# Side-chain swaps in a minibinder against a bacterial response regulator

The target was a bacterial response regulator transcription factor.

Target sequence: MPEYLLLATDDDRQAEEVEATLARATTVVRRVRTGAEVRRECEQSLPDLVLLDLQIGNQGGMAVCMDLRLEEGAGRLGHVPVLMLLDRRPDVFLAKRSGAEGWLIKPLDSIRLRQAARALLAGDTYHDATGAPPPDTPARPEAPATDAEVG

Starting binder: MLEELEELIERADERFERLIEEAAKKDPESREYAAMLFHFFRKLARGVIRRARAMEAAGELDEEVYRRYREFLEQALEMLEGKIRETMSR

Predicted complex (target, then binder):
């Protein structure tokens, strides 16, 4: 059976890029535009992976991720890995607090998208180091991308 | 900026206390669930405040980062209140 990916974003260009990169004969990408739709879709058919844009309607991506984790903890929903699509490096702290297994920092590209989706589908994490300062040196103007500083 | 986050948390505490009282009128399980989600929010908010203070001390808390942290708590609060109300409707 094909892999089922759920993409939550109200950005049409982002959706097209994700679909072009990840939709294959063995992988279906379904899109919703609002956070409220995410839990409803998960309840109807649990995806293999959820890709959450940080900035989606009314209920933002972080709140959606937390909601899914709370439903899982209550036994009302199975576990689904979440990949957050973030705008800036400081958003990583929030993604971790929301319970996401991984994140990518925009702008997206096909290589990182595939790597992240592959990792999360395999039960691993994916912590995009794009723009991360080296550990214990947060104020450097052009720090090379390295490991996540707070894990 | 930090004062506004603290004010948000105080207002949220008041809202949760009212929801816990309403849930208690329904049944003990609803009250317990509301209290658990209130505890979840407070832990989340303490973490965000602690992070925001650290970033301010480092000169890294700009208006955009602050806005995202505030929005995060506001969205979490709305989601948690919604979950409490859903439980009381069951």
């Amino acid at each position: 059976m094909p892999e089922y990916l759920l993409l939550a974003t109200d950005d049409d260009r982002q959706a097209e890029e994700v679909e072009a990169t990840l939709a294959r004969a063995t992988t279906v990408v379904r899109r919703v535009r609002t956070g409220a739709e995410v839990r409803r879709e998960c309840e109807q058919s649990l995806p293999d992976l959820v890709l959450l844009d940080l900035q989606i309607g009314n209920q933002g991506g972080m709140a959606v991720c937390m909601d899914l984790r709370l439903e899982e903890g209550a036994g009302r929903l199975g576990h689904v890995p979440v990949l957050m699509l973030l705008d800036r490096r400081p958003d990583v702290f929030l993604a971790k607090r929301s319970g996401a297994e991984g994140w990518l920092i925009k702008p997206l590209d096909s290589i990182r998208l595939r790597q992240a989706a592959r990792a999360l589908l395999a039960g691993d994490t994916y912590h995009d180091a794009t723009g991360a300062p080296p550990p214990d040196t947060p104020a450097r103007p052009e720090a090379p991308a390295t490991d996540a500083e707070v894990g | 900026m930090l004062e506004e986050l603290e004010e948000l948390i105080e207002r949220a505490d008041e809202r949760f206390e009212r929801l816990i009282e309403e849930a208690a009128k329904k049944d003990p399980e609803s009250r317990e669930y509301a209290a658990m989600l209130f505890h979840f929010f407070r832990k989340l908010a303490r973490g965000v405040i602690r992070r925001a203070r650290a970033m301010e001390a480092a000169g890294e808390l700009d208006e955009e980062v602050y806005r995202r942290y505030r929005e995060f708590l506001e969205q979490a609060l709305e989601m948690l209140e919604g979950k409490i109300r859903e439980t009381m409707s069951r």

All structures and outcomes here reflect computational predictions, not laboratory measurements.

## Trial 1

E64I+F72L+E78N+R90K was predicted to make binding far weaker. The binder's F72 had rested against target M62, M66 and L94, and the smaller leucine no longer reached M66, suggesting an underfilled hydrophobic patch. K90 lost contact with target R76, and the binder's D62 lost its salt bridge to target R88.

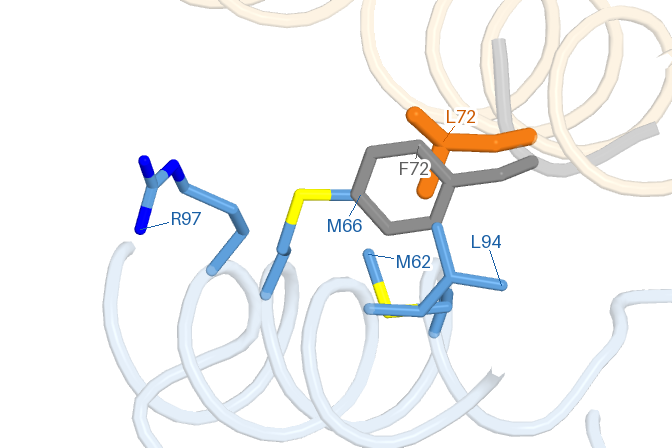
F72L beside target M62, M66, L94 and R97, with the old side chain gray, the new one orange and target residues blue. In every panel, a dashed line is a polar contact in that particular model; only those that persist from model to model count as bonds in the text.

## Trial 2

With L44G+R51K+E64Q+E86Q, the modelled binder was much looser than the incumbent, the best design so far. Glycine gave up contact with target M66 and may have destabilized the binder's second helix. Q86, being neutral, lost the salt bridge to target R39. K51 still lay against target F93, and Q64 gained a hydrogen bond to target R88.

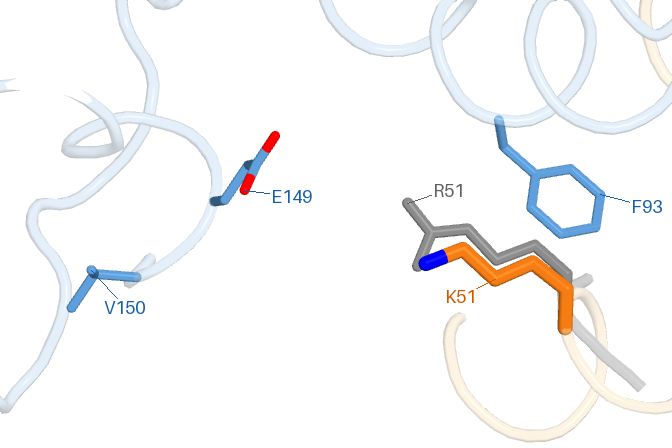
R51K with target F93, E149 and V150.

## Trial 3

The R51L+E64R+R68K+Q75D variant was predicted to bind far worse. It had no reliable pose, leaving its contacts unknown. The binder's R68 had formed salt bridges with target D87 and D91, which lysine may span less well, and R64 put a positive charge where the incumbent met target R88.

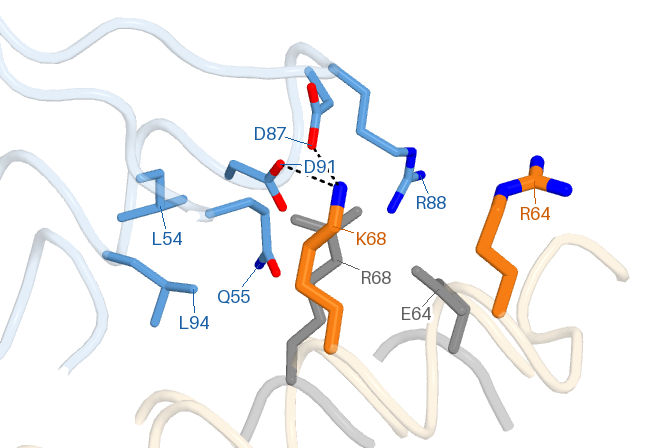
R68K and E64R with target D87, R88 and D91.

## Trial 4

V48Y+V65Y+Q75Y+K83R weakened predicted binding sharply, and the binder could not be placed with confidence. The tyrosines may have crowded the interface, notably where V65 had met target P90. Arginine preserved the charge of K83, which had paired with target D67 and E71, but was bulkier.

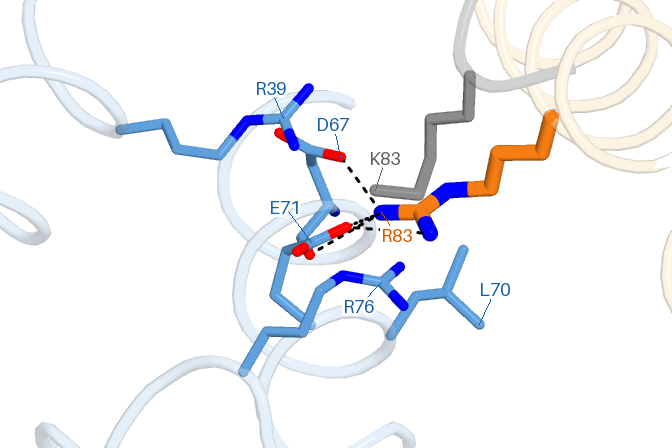
K83R with target R39, D67, L70, E71 and R76.

## Trial 5

With L37Q+K83Q+E86Q, the binder was expected to be far looser than the incumbent, and its position was uncertain. The swaps made a hydrophobic partner of target L70 polar and removed charges that had paired with target D67, E71 and R39. Any of these changes could have contributed.

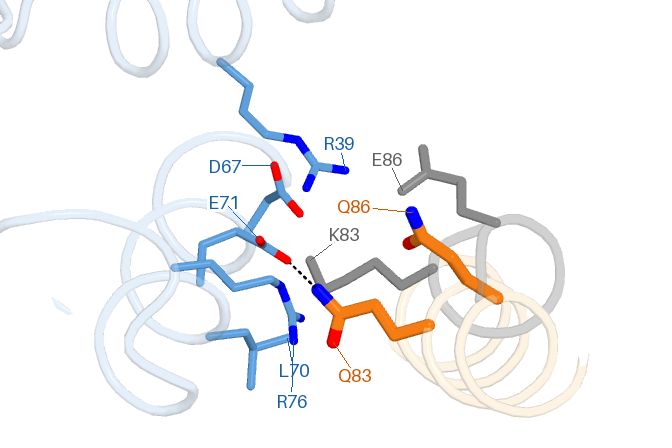
K83Q and E86Q with target R39, D67, L70 and E71.

## Trial 6

For Y33W+F40H+D62H+E86F, the computed interface bound much worse. W33 lay against target A74 instead of hydrogen bonding to R76, and H40 touched target L70 instead of M66. Replacing the binder's acids D62 and E86 removed salt bridges to target R88 and R39, a plausible cost on an arginine-rich surface.

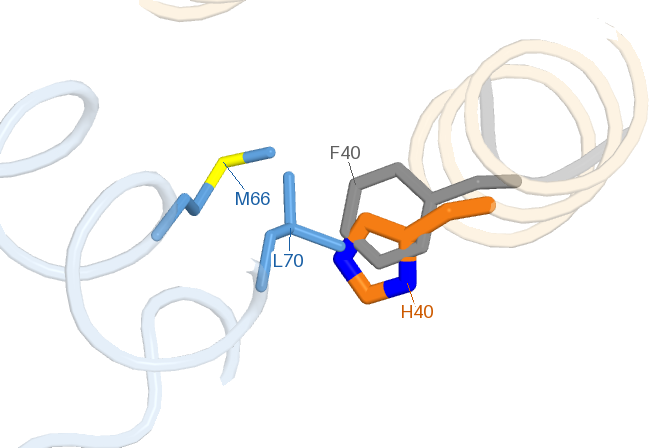
F40H with target M66 and L70.

## Trial 7

F40Y+R51E+Y69M made predicted binding far weaker. Y40 kept target M66 and added L70, while E51 stayed against target F93. The binder's Y69 had covered target F93 and L94, but methionine held only F93, suggesting that the broad ring suited this patch better. Gains elsewhere, including a salt bridge from binder E64 to target R88, did not compensate.

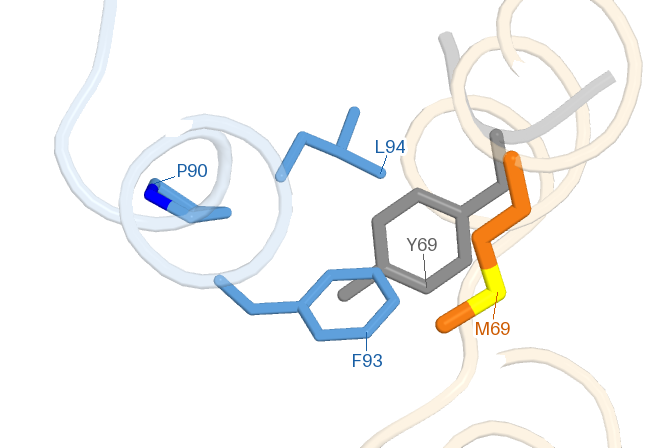
Y69M with target P90, F93 and L94.

## Trial 8

With L44V+V65A+E71R, the modelled binder was looser than the incumbent. The shorter V44 and A65 lost target M66 and P90, respectively, without finding firm new partners. R71 gained a hydrogen bond to target Q55, but the binder's R68 came close to the like-charged target R88.

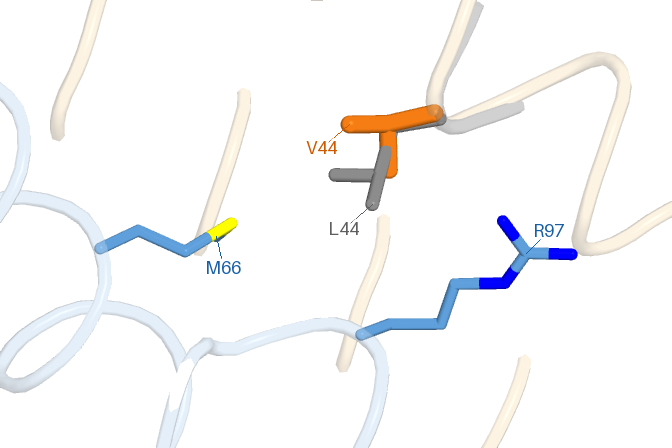
L44V with target M66 and R97.

## Trial 9

The V65I+R68V+K83E variant was predicted to bind far worse and yielded no dependable pose. Although V65I was conservative, V68 could not pair with target D87 and D91, and E83 placed an acid where lysine had met target D67 and E71. Lost charge complementarity was a likely cause.

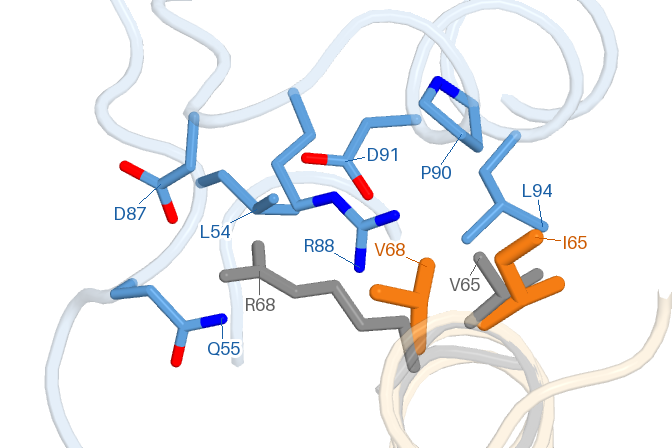
R68V and V65I, overlaid on the earlier design's pose, with target D87, R88, P90 and D91.

## Trial 10

R51Q+M55L+E64M made predicted binding stronger. Q51 kept the contact with target F93, M64 kept that with target R88, and L55, like the methionine before it, had no steady partner. These contacts did not explain the gain. The variant became the incumbent, carrying all three swaps forward.

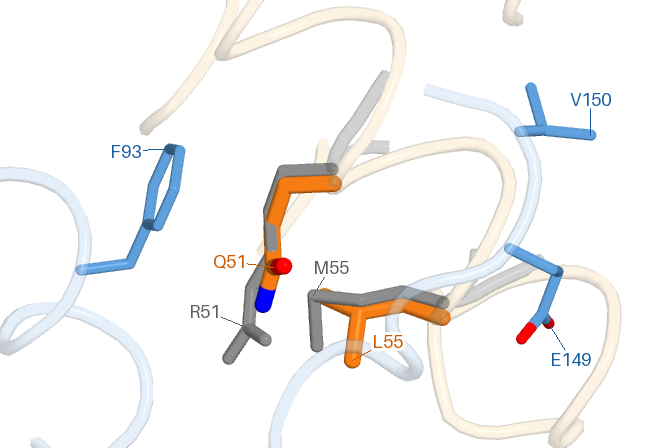
R51Q and M55L with target F93, E149 and V150.

## Trial 11

With L44Q+R50K+V65D+R90S, the binder was predicted to be tighter than the incumbent. Q44 exchanged contact with target M66 for a hydrogen bond to R97, and D65 exchanged target P90 for salt bridges to R88 and R140. Unlike the earlier small replacements at these positions, both found polar partners, which may explain the gain. S90 removed a positive charge near target R76, and K50 only grazed target A143 and P144.

All four swaps were kept. In this new incumbent, the binder's Q51, L55, A58 and E60 also engaged the target's tail between R140 and A143.

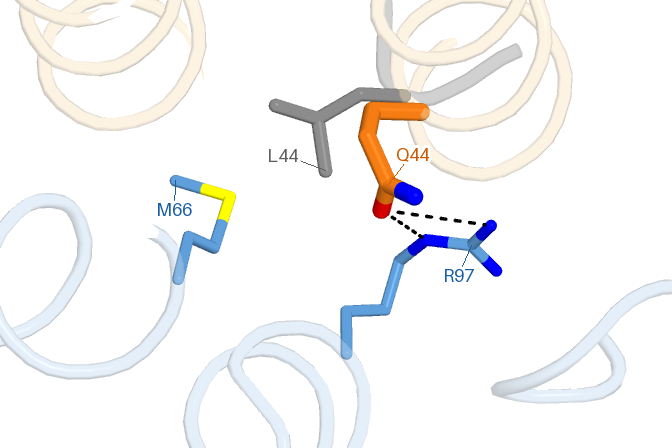
L44Q with target M66 and R97.

## Trial 12

For R46L+K50M+D65I+A76S, the computed interface bound far worse. I65 restored contact with target P90 but forfeited the salt bridges to R88 and R140, suggesting that charge was worth more here. S76 only brushed target M66, against which alanine had nestled. M50 gained target P144, while binder Q51 and A58 lost packing against the tail.

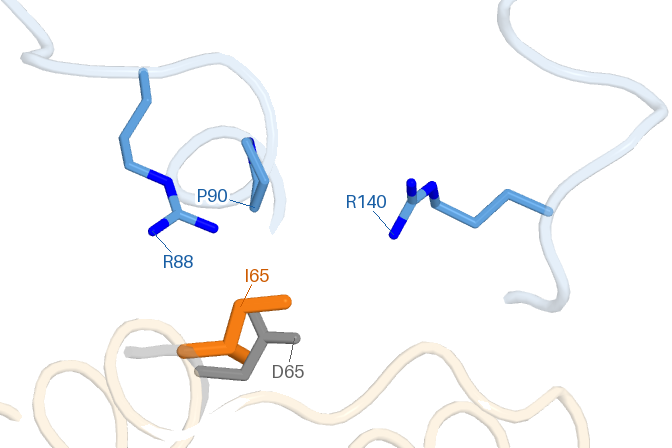
D65I with target R88, P90 and R140.

## Trial 13

A54F+R68S+Q75T+M79R greatly weakened predicted binding and left the pose unresolved. Serine could not replace the salt bridges from binder R68 to target D87 and D91. M79 had lain across target M66, D67 and L70, a largely hydrophobic site that probably suited arginine poorly.

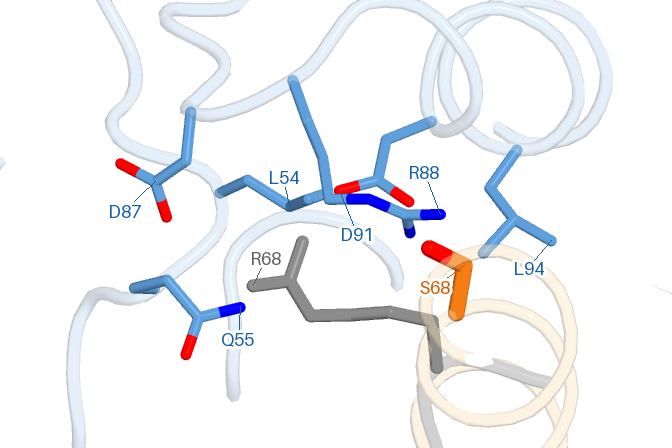
R68S, overlaid on the earlier design's pose, with target D87, R88 and D91.

## Trial 14

With K43G+Q75A+M79L, the modelled binder was far looser than the incumbent. L79 retained the partners of methionine, but G43 lost a backbone hydrogen bond to target R97, and A75 lost target G60. The pose shifted: binder E6 and I9 met target F93, while Y33, L37 and F40 lost their contacts. Glycine may have unsettled the second helix.

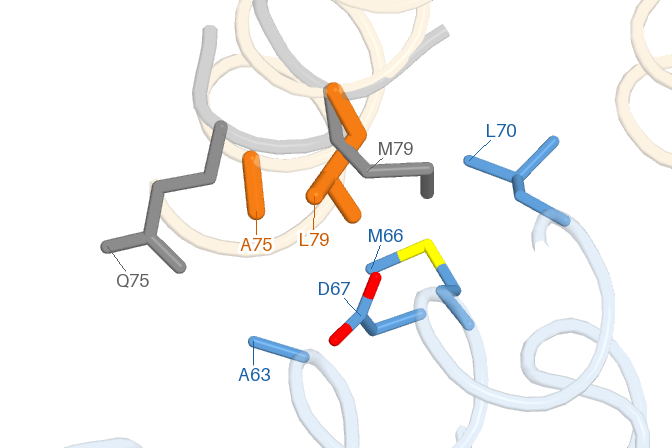
M79L and Q75A, with the old binder overlaid on this variant's pose, beside target A63, M66, D67 and L70.

## Trial 15

The E60K+R68Y+F72I+A76P variant was predicted to bind much worse. K60 lost a backbone hydrogen bond to target R140. Y68 hydrogen bonded to the backbone of target P90 but could not form the salt bridges to D87 and D91. I72 gained target F93 while losing M66 and R97. The binder moved, perhaps because proline distorted its third helix, and Q51 lost hydrogen bonds to the target's tail.

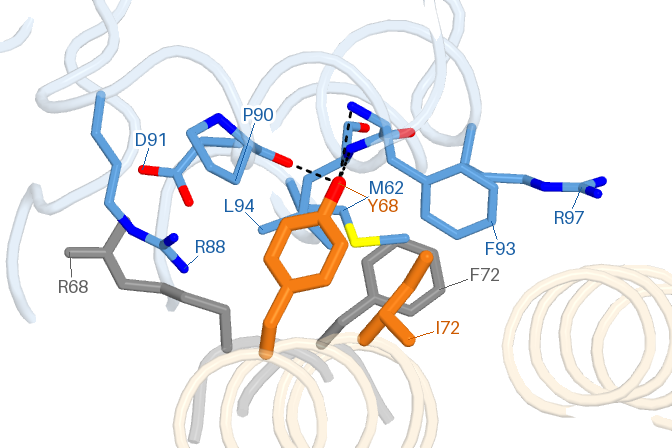
R68Y and F72I with target M62, P90, D91, F93, L94 and R97.

## Trial 16

L55K+Y69P+E71Y+E86I made predicted binding far weaker. K55 left target R140 and P141, possibly repelled by the arginine, and I86 lost the salt bridge to target R39. Y71 found no partner. P69 still touched target F93 and L94 but probably strained the helix. The pose changed, again breaking hydrogen bonds between binder Q51 and the tail.

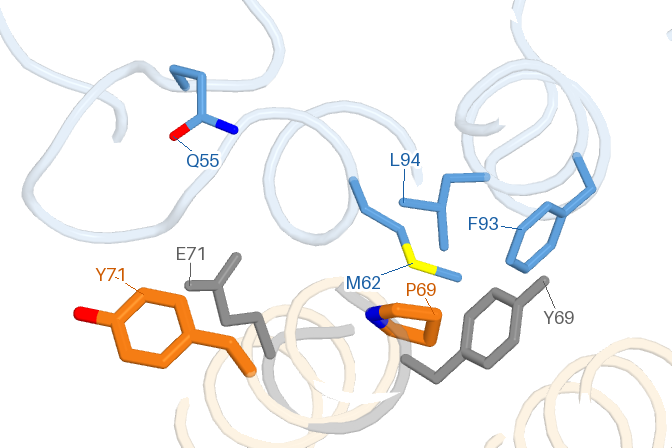
Y69P and E71Y with target Q55, M62, F93 and L94.

## Trial 17

With Y33R+R46Q+Q51F+E60Y, the binder was expected to be much looser than the incumbent. F51 lay against target A143 and P144, but its ring could not reproduce glutamine's hydrogen bonds to the backbone of P141 and A143. R33 and Y60 lost hydrogen bonds to target R76 and R140, respectively, and binder L37 lost target L70. Position 46 remained out of contact.

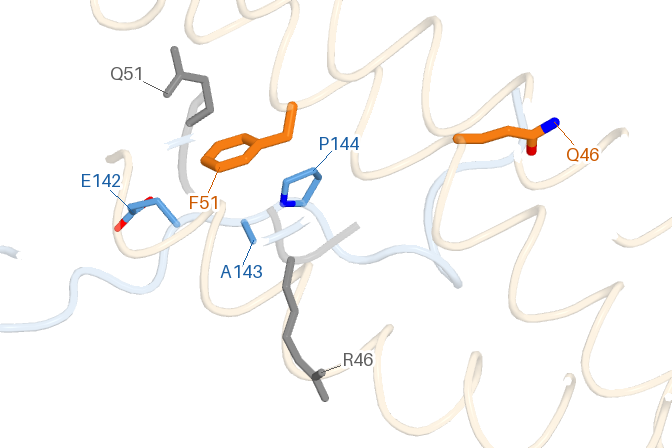
Q51F and R46Q, with the old binder overlaid on this variant's pose, beside target E142, A143 and P144.

## Best design and target preferences

The best design came from trial 11 and carried L44Q+R50K+R51Q+M55L+E64M+V65D+R90S. It was predicted to bind far better than the starting binder, with a confidently modelled interface.

Best binder: MLEELEELIERADERFERLIEEAAKKDPESREYAAMLFHFFRKQARGVIKQARALEAAGELDEMDYRRYREFLEQALEMLEGKIRETMSS

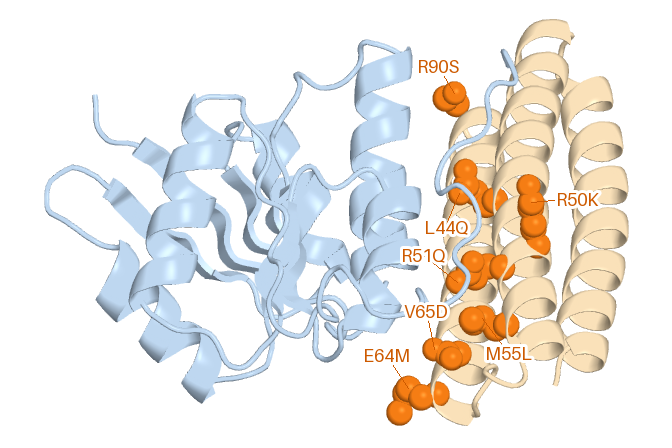
The whole final complex, with the target pale blue, the binder pale orange and side chains that differ from the start as orange spheres.

No swap was tested alone, so the preferences at individual positions are inferences. The predictions favored a hydrophobic center, with binder L37, F40, A76 and M79 over target M66 and L70, and the aromatic Y69 and F72 over target M62, F93 and L94.

Around that center, they favored matched charges: binder R68 against target D87 and D91, K83 against D67 and E71, E86 against R39, and D65 against R88 and R140. Hydrogen bonding groups suited binder positions 33, 44 and 51, which met target R76, R97 and the tail backbone, respectively. Binder L55 and M64 provided nonpolar contact with target P141 and R88.

The predictions disfavored variants that removed these charge pairs, shrank the central aromatics, or put glycine or proline into the interface helices. Every variant that altered binder R68 or K83 fared far worse, even when the replacement kept the positive charge.